A leucine on a loop of the target lies amid the site studied here, with a phenylalanine and a tyrosine close by. The target is a bacterial archease domain-containing protein, and the binder is a nanobody. Every structure and binding effect described is computed, not measured.

Target: MKSYKILDHTADIGIEVCGKTKKEALANTVEAMFDLIADSENISVVQEKHLTITGADTADMLINLLREALYLFHADAWLCKRCEILELNDEKVAARVFGEPYAAKKHQLKMEIKAVTYHTLKIERVEKGWRARVIFDV

Starting nanobody: QVQLVESGGGLVQAGGSLRLSCAASGSVSISFLSGWYRQAPGKQRELVAAILFPKHIEYADSVKGRFTLSRDNAKNTVYLQMNSLKPEDTAVYYCNVNSRGQYWGQGTQVTVSS

Backbone model:
């Protein structure tokens, strides 16, 4: 007999995102995260924001980029429709994100993403480009 | 499946007040996105008020200044205080919560007599 009981907890959601280039894989991952949050069809490009992200390697920069974009939603209720990577090197990602503030009359949210996790985080070269794998806490 | 319970509706004279409550079951949390919609006979359901974590609150123009949305996270309950009620506010009011999916209450009737 064990002295404890395992409880159900929030299930994680993972995505796999591809791009023809490393830049495209990063951008597509940001866009996919927001498509989980809201129906991207209903998000208009009304505003843009500039993000500069540093990290120890590409995977670290990917998670930091996703966390910054998610922070825009958590802090400012800002929904991202599209992402463009302007610069990507060994130390830095510079990106533009396009979207608009959340409006209850316009946007239907699909799920809450509480955090982007390091669990099995990966971005790697594959035969036809680049592949990112990310797990979210929801 | 009904995991939201609305209460507080009823009949009230114009100018009066009502307080709606929506209590969510433990498996459905009101903390991310919750609020109220309403539907009058023959009309489409419309937003009344919604709150998105942590503090983003939106009201329909027709209720701004008269209705106040609030919530009690400890009780897992969202409230709509309705003051200065008008006959035009007559509708079925539905609680709406987004928590790993979208949930709707069964609705509570609010009738404002002139």
């Amino acid at each position: 007999m064990k002295s404890y009981k395992i409880l159900d907890h929030t299930a994680d959601i993972g995505i796999e995102v591809c791009g023809k280039t490393k830049k495209e894989a990063l951008a597509n991952t940001v866009e996919a995260m927001f498509d989980l949050i809201a129906d991207s069809e209903n998000i208009s490009v009304v505003q843009e924001k500039h993000l500069t992200i540093t990290g120890a390697d590409t995977a670290d920069m990917l998670i930091n980029l996703l966390r910054e974009a998610l922070y825009l939603f958590h802090a400012d209720a800002w929904l991202c429709k599209r992402c463009e990577i302007l610069e990507l090197n060994d130390e830095k990602v510079a990106a533009r994100v396009f979207g608009e503030p959340y409006a209850a009359k316009k946007h239907q949210l699909k799920m809450e993403i509480k955090a982007v996790t390091y669990h099995t985080l990966k971005i790697e070269r594959v035969e036809k480009g680049w592949r990112a794998r990310v797990i979210f806490d929801v | 499946q009904v995991q939201l319970v609305e209460s507080g509706g009823g009949l009230v004279q114009a100018g009066g007040s009502l307080r709606l409550s929506c209590a969510a079951s433990g498996s459905v949390s009101i903390s991310f996105l919750s609020g109220w919609y309403r539907q009058a006979p023959g009309k489409q359901r419309e937003l009344v008020a919604a709150i998105l974590f942590p503090k983003h609150i939106e009201y329909a123009d027709s209720v701004k200044g008269r209705f106040t949305l609030s919530r009690d996270n400890a009780k897992n309950t969202v409230y709509l205080q309705m003051n200065s009620l008008k006959p035009e506010d007559t509708a079925v009011y539905y609680c709406n919560v987004n928590s790993r999916g979208q949930y709707w209450g069964q609705g509570t009737q609010v009738t404002v007599s002139s």

Numbering runs sequentially along each chain, not by an antibody scheme. Each step mutates the incumbent, the best binder so far, which is initially the starting nanobody.

The first step combines Phe32Leu and Tyr59Phe. In CDR1, Phe32 rests against target Phe73, Leu109, Met111 and Glu112, while Tyr59 in CDR2 makes no lasting contact. The pair renders the binder less potent in the prediction, and the incumbent stays. The variant cannot be placed reliably, but leucine may be too small to cover the ring's broad, mostly nonpolar patch.

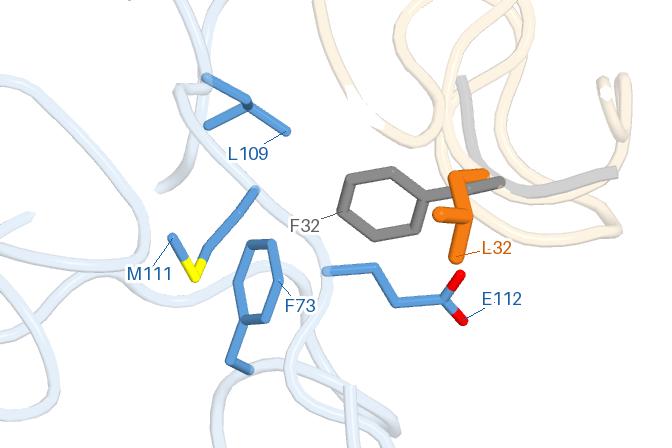
Phe32Leu, overlaid on the earlier pose beside target Phe73, Leu109, Met111 and Glu112, with the old side chain gray, the new one orange and the target blue. Dashes in these pictures mark polar contacts in a single prediction; the text follows the consensus of the predictions, so the two can differ.

Next come Leu52Ala and Asn98Ser. Leu52 in CDR2 touches target Phe73, Ala77 and Tyr102, and Asn98 in CDR3 hydrogen-bonds to the backbone of target Leu109. Should the binder carry both, its predicted affinity will fall, so neither is kept. No dependable pose emerges. Shortening these side chains could cost aromatic packing, the hydrogen bond, or both.

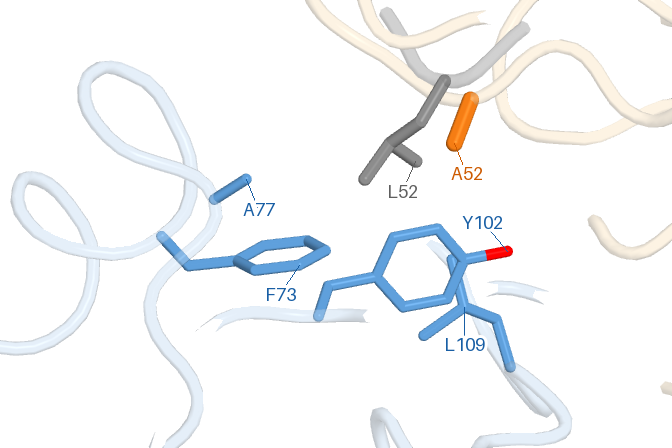
Leu52Ala with target Phe73, Ala77, Tyr102 and Leu109.

In CDR3, Arg100 lies against target Thr10 and Gln102 hydrogen-bonds to target Gln108. It is Arg100Ser with Gln102Thr whose consequences are computed here: binding worsens, and the incumbent stands. The variant's position is uncertain, though these shorter polar residues plausibly fail to reach the old partners.

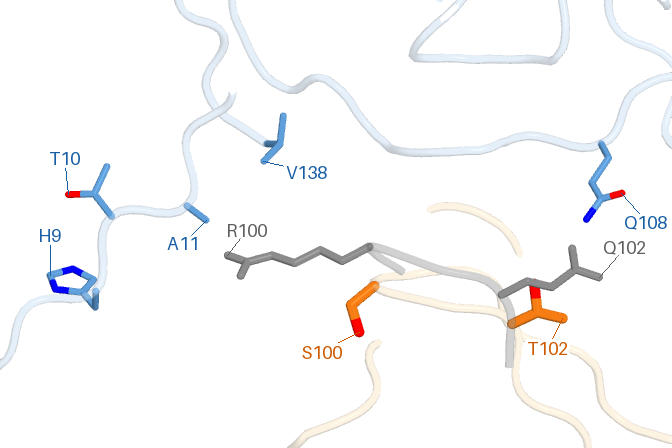
Arg100Ser and Gln102Thr with target His9, Thr10, Ala11, Gln108 and Val138.

Leu52Ala returns with Arg100Gly, trimming the side chains that meet the target's aromatic rings and its Thr10, respectively. Together they render the binder less potent in the model and are discarded. Again the pose is unresolved. Suspicion falls on Leu52Ala, although it is never tested alone and glycine could also loosen CDR3.

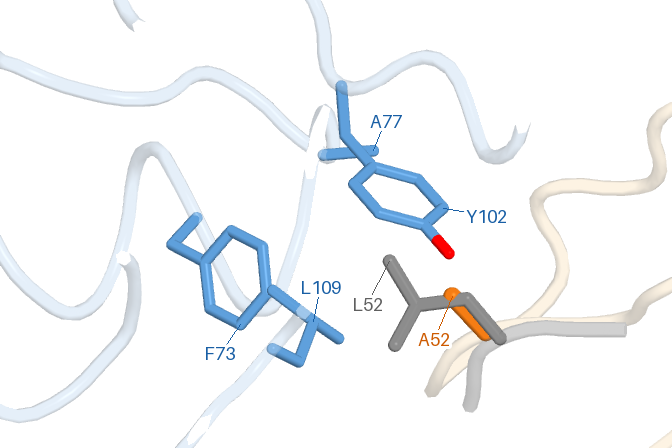
Leu52Ala near target Phe73, Ala77, Tyr102 and Leu109.

The following step pairs Phe53Leu with Asn98Val. Phe53 in CDR2 only grazes target His74, and Asn98 still has its hydrogen bond to the target's Leu109 backbone. Should the binder carry these, its predicted affinity will rise sharply, and this variant becomes the incumbent.

Leu53 settles against target His74, and Val98 against target Leu109, Lys110 and Met111. Binder Ser99 gains a backbone-to-backbone hydrogen bond with target Glu112, Arg100 meets target Val138, and Gln102 bonds to the target's Leu109 backbone. Valine is nonpolar and favors an extended chain, so it may help CDR3 lie along this loop, though Leu53 could share the credit.

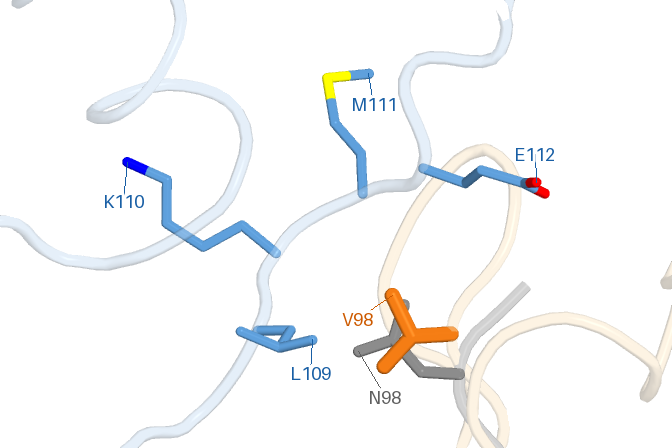
Asn98Val with target Leu109, Lys110, Met111 and Glu112.

Leu33 in CDR1 leans on target Leu109, and Ser99 holds the backbone bond to target Glu112. It is Leu33Phe with Ser99Asp whose effect is modelled here: binding worsens, and both are dropped. Phe33 keeps the same partner and Asp99 keeps the bond, but the aspartate puts a negative charge near that of target Glu112. Repulsion is a likely contributor.

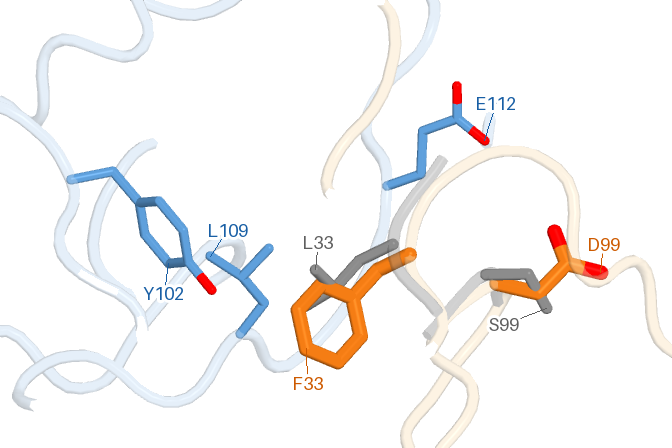
Ser99Asp and Leu33Phe with target Tyr102, Leu109 and Glu112.

His56Leu and Glu58Gly both fall in CDR2. His56 now merely brushes target Ala77, whereas Glu58 contacts target Ala103 and Ala104 and hydrogen-bonds to the latter's backbone. These mutations render the binder less potent by prediction, leaving the incumbent in place. Leu56 is as marginal as the histidine, and Gly58 retains only a faint contact with target Ala104. Losing the glutamate's packing and hydrogen bond is the probable cost.

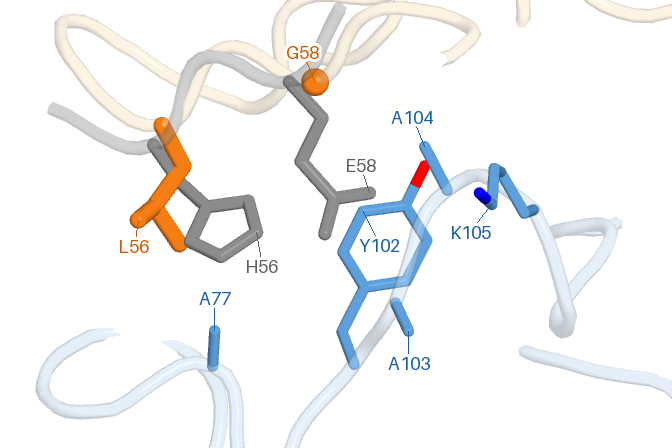
Glu58Gly and His56Leu with target Ala77, Tyr102, Ala103, Ala104 and Lys105.

Also in CDR2, Lys55Phe replaces a residue with no persistent contact, and His56Pro replaces the histidine that skims target Ala77. Should the binder carry the pair, its affinity is expected to rise, and both pass into a new incumbent. Phe55 spreads over target Ala75, Asp76 and Ala77, while Pro56 has no stable partner. The ring probably buries helix surface that the flexible lysine leaves open, and proline may help by stiffening the loop.

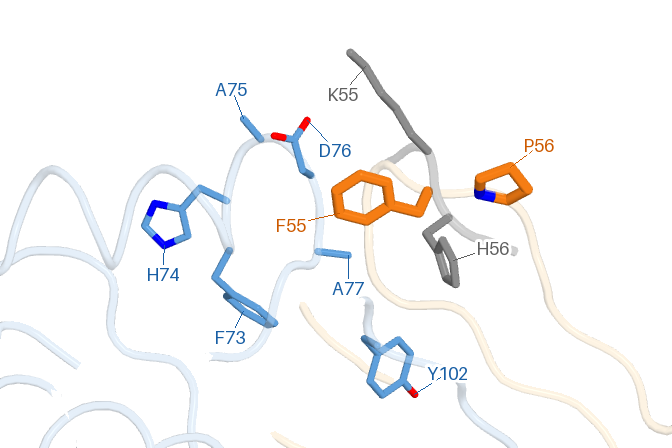
Lys55Phe and His56Pro with target Phe73, His74, Ala75, Asp76, Ala77 and Tyr102.

Val98 sits against target Leu109, Lys110 and Met111, next to the backbone bond between binder Ser99 and target Glu112. It is Val98Tyr with Ser99Gly whose consequences are predicted here: binding worsens greatly, and the incumbent remains. No trustworthy pose is found. Tyrosine may be too bulky for the valine's place, and glycine may leave the bonded backbone too mobile.

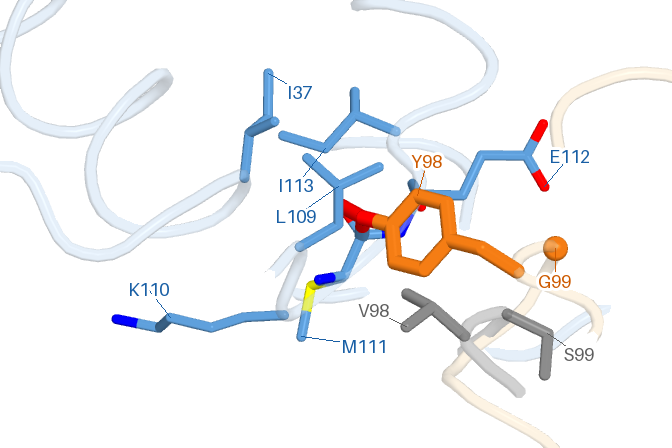
Val98Tyr and Ser99Gly with target Ile37, Leu109, Lys110, Met111, Glu112 and Ile113.

The next step brings Leu33Asn and Gln102Ala. Leu33 contacts target Leu109. Binder Gln102 hydrogen-bonds to that residue's backbone and also pairs, backbone to backbone, with target Lys110. The mutations render the binder more potent in the computation, and the variant takes over as incumbent.

Asn33 still meets target Leu109. Ala102 gives up the bond to that leucine but keeps the one to target Lys110, which needs no side chain, and binder Asn96 gains a hydrogen bond to target Gln108. Removing the glutamine may let CDR3 seat better, but the two effects cannot be separated.

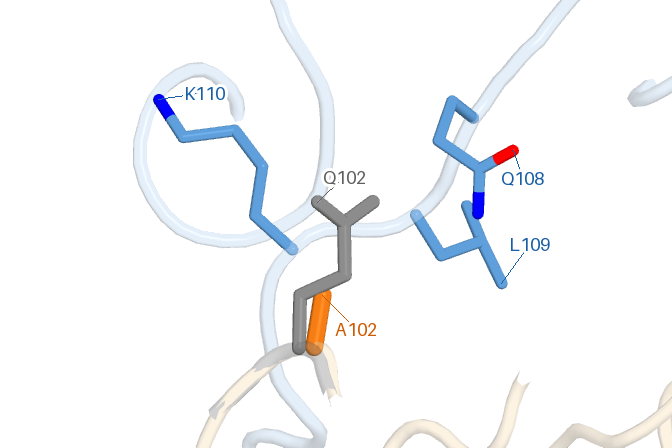
Gln102Ala with target Gln108, Leu109 and Lys110.

Phe32Tyr and Leu52Val alter two residues that both touch target Phe73 and Leu109, with Phe32 also reaching target Glu112 and Leu52 target Tyr102. Should the binder carry them, its modelled affinity will fall steeply, so they are set aside. Tyr32 retains only target Glu112, and Val52 loses target Phe73. Binder Asn33 also parts from target Leu109, and Phe55 from target Asp76. An added hydroxyl and a shorter branch seem to disturb the nonpolar core.

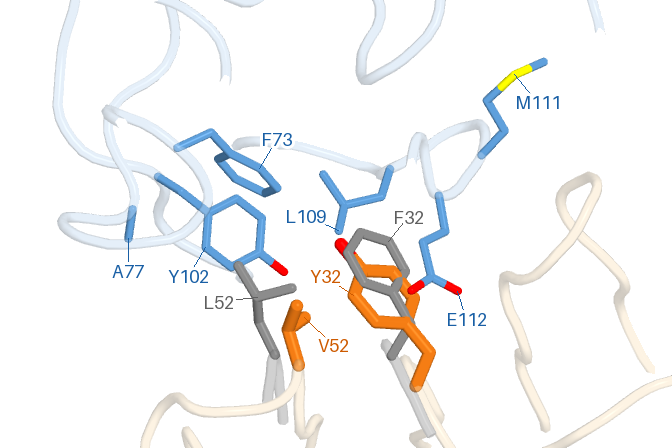
Phe32Tyr and Leu52Val with target Phe73, Ala77, Tyr102, Leu109, Met111 and Glu112.

In CDR3, Asn96 hydrogen-bonds to target Gln108, and Ala102 to the backbone of target Lys110. It is Asn96Ser with Ala102Asp whose effect is computed here: binding worsens markedly, and the incumbent is retained. The variant's placement is doubtful. Serine may be too short for its partner, and aspartate may be costly to strip of water beside the paired backbones.

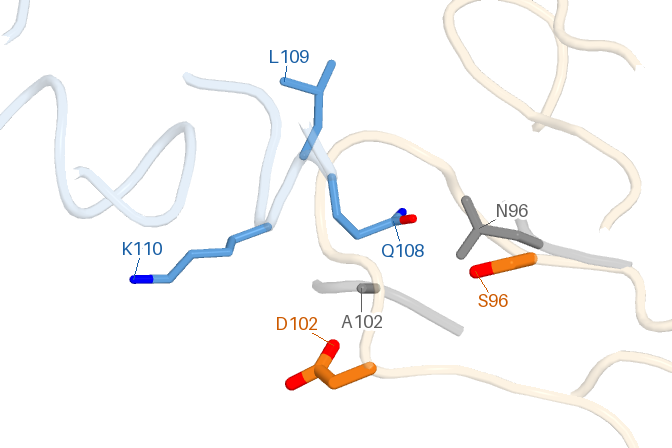
Ala102Asp and Asn96Ser, overlaid on the earlier pose, with target Gln108, Leu109 and Lys110.

Asn33Tyr and Phe55Arg follow, where Asn33 touches target Leu109 and Phe55 covers target Ala75, Asp76 and Ala77. They render the binder far less potent in the prediction and are not adopted. Tyr33 stays against target Leu109, but Arg55 keeps only target Ala77 and forms no salt bridge with the aspartate. Binder Glu58 loses target Ala103, and Asn96 its bond to target Gln108. Arginine appears a poor substitute for the ring, and tyrosine's bulk may shift the binder.

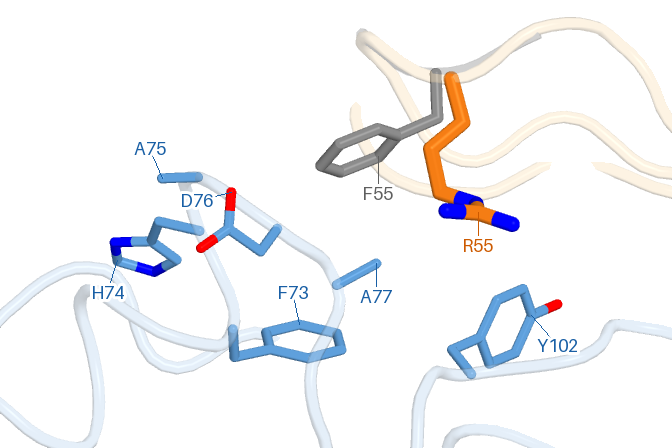
Phe55Arg with target Phe73, His74, Ala75, Asp76, Ala77 and Tyr102.

Leu52Phe enlarges the residue lying against target Phe73, Tyr102 and Leu109, while Asn96Ser shortens the one bonded to target Gln108. Should the binder carry both, its predicted affinity will drop substantially, so the incumbent holds. Phe52 keeps the same partners, and binder Asn33 gains a hydrogen bond to target Tyr102, but Ser96 scarcely reaches target Gln108. That lost bond fits both results with Asn96Ser, although crowding by Phe52 remains possible.

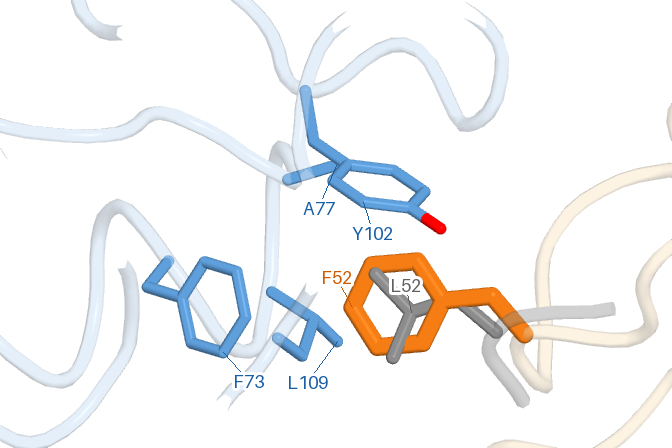
Leu52Phe with target Phe73, Ala77, Tyr102 and Leu109.

Asn33 rests on target Leu109, and Gly101 in CDR3 lightly touches target Lys110 and Met111. It is Asn33Ser with Gly101Arg whose consequences are modelled here: binding holds about level, and the incumbent is unchanged. Ser33 has only slight contact with target Leu109, and Arg101 engages no more than the glycine does. Neither position appears to contribute much direct packing, unless opposite effects cancel.

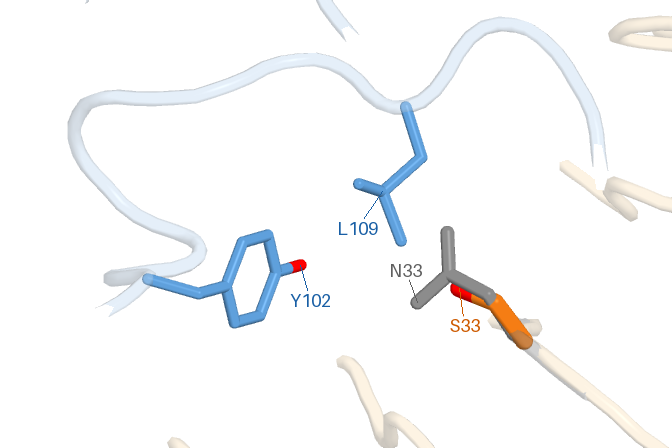
Asn33Ser with target Tyr102 and Leu109.

The best design overall carries Leu33Asn, Phe53Leu, Lys55Phe, His56Pro, Asn98Val and Gln102Ala. It is predicted to bind far better than the starting nanobody, and its interface is modelled with confidence.

Final nanobody: QVQLVESGGGLVQAGGSLRLSCAASGSVSISFNSGWYRQAPGKQRELVAAILLPFPIEYADSVKGRFTLSRDNAKNTVYLQMNSLKPEDTAVYYCNVVSRGAYWGQGTQVTVSS

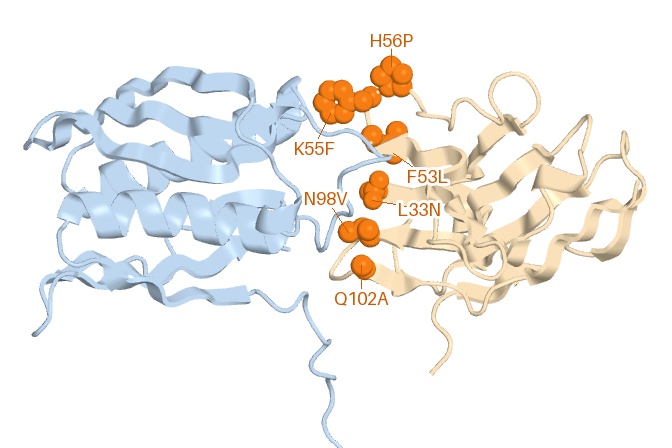
The whole final complex, with the target pale blue, the binder pale orange and side chains that differ from the start as orange spheres.

Because the mutations come in pairs, the preferences of single positions are inferences. The predictions favor a closely fitted nonpolar core around target Phe73 and Leu109, supplied by phenylalanine at binder position 32 and leucine at 52. They favor an aromatic ring at 55 over target Ala75 to Ala77, and glutamate at 58 to bond with the target's Ala104 backbone. Framework Leu47 and Trp104, both untested, add contacts with target Ala104 and Lys105 and with target Gln108, respectively.

Along the target's Gln108 to Glu112 loop, the predictions favor asparagine at binder position 96, a compact nonpolar residue such as valine at 98, and small neutral residues at 99 and 102, whose backbones do the bonding. Arg100 extends the interface to target Val138. Position 33 does well with a small polar residue. The changes to avoid are aromatic bulk at 33 or 98, aspartate at 99 or 102, a charged side chain at 55, shortening at 58 or 96, and altering the fit at 32 and 52.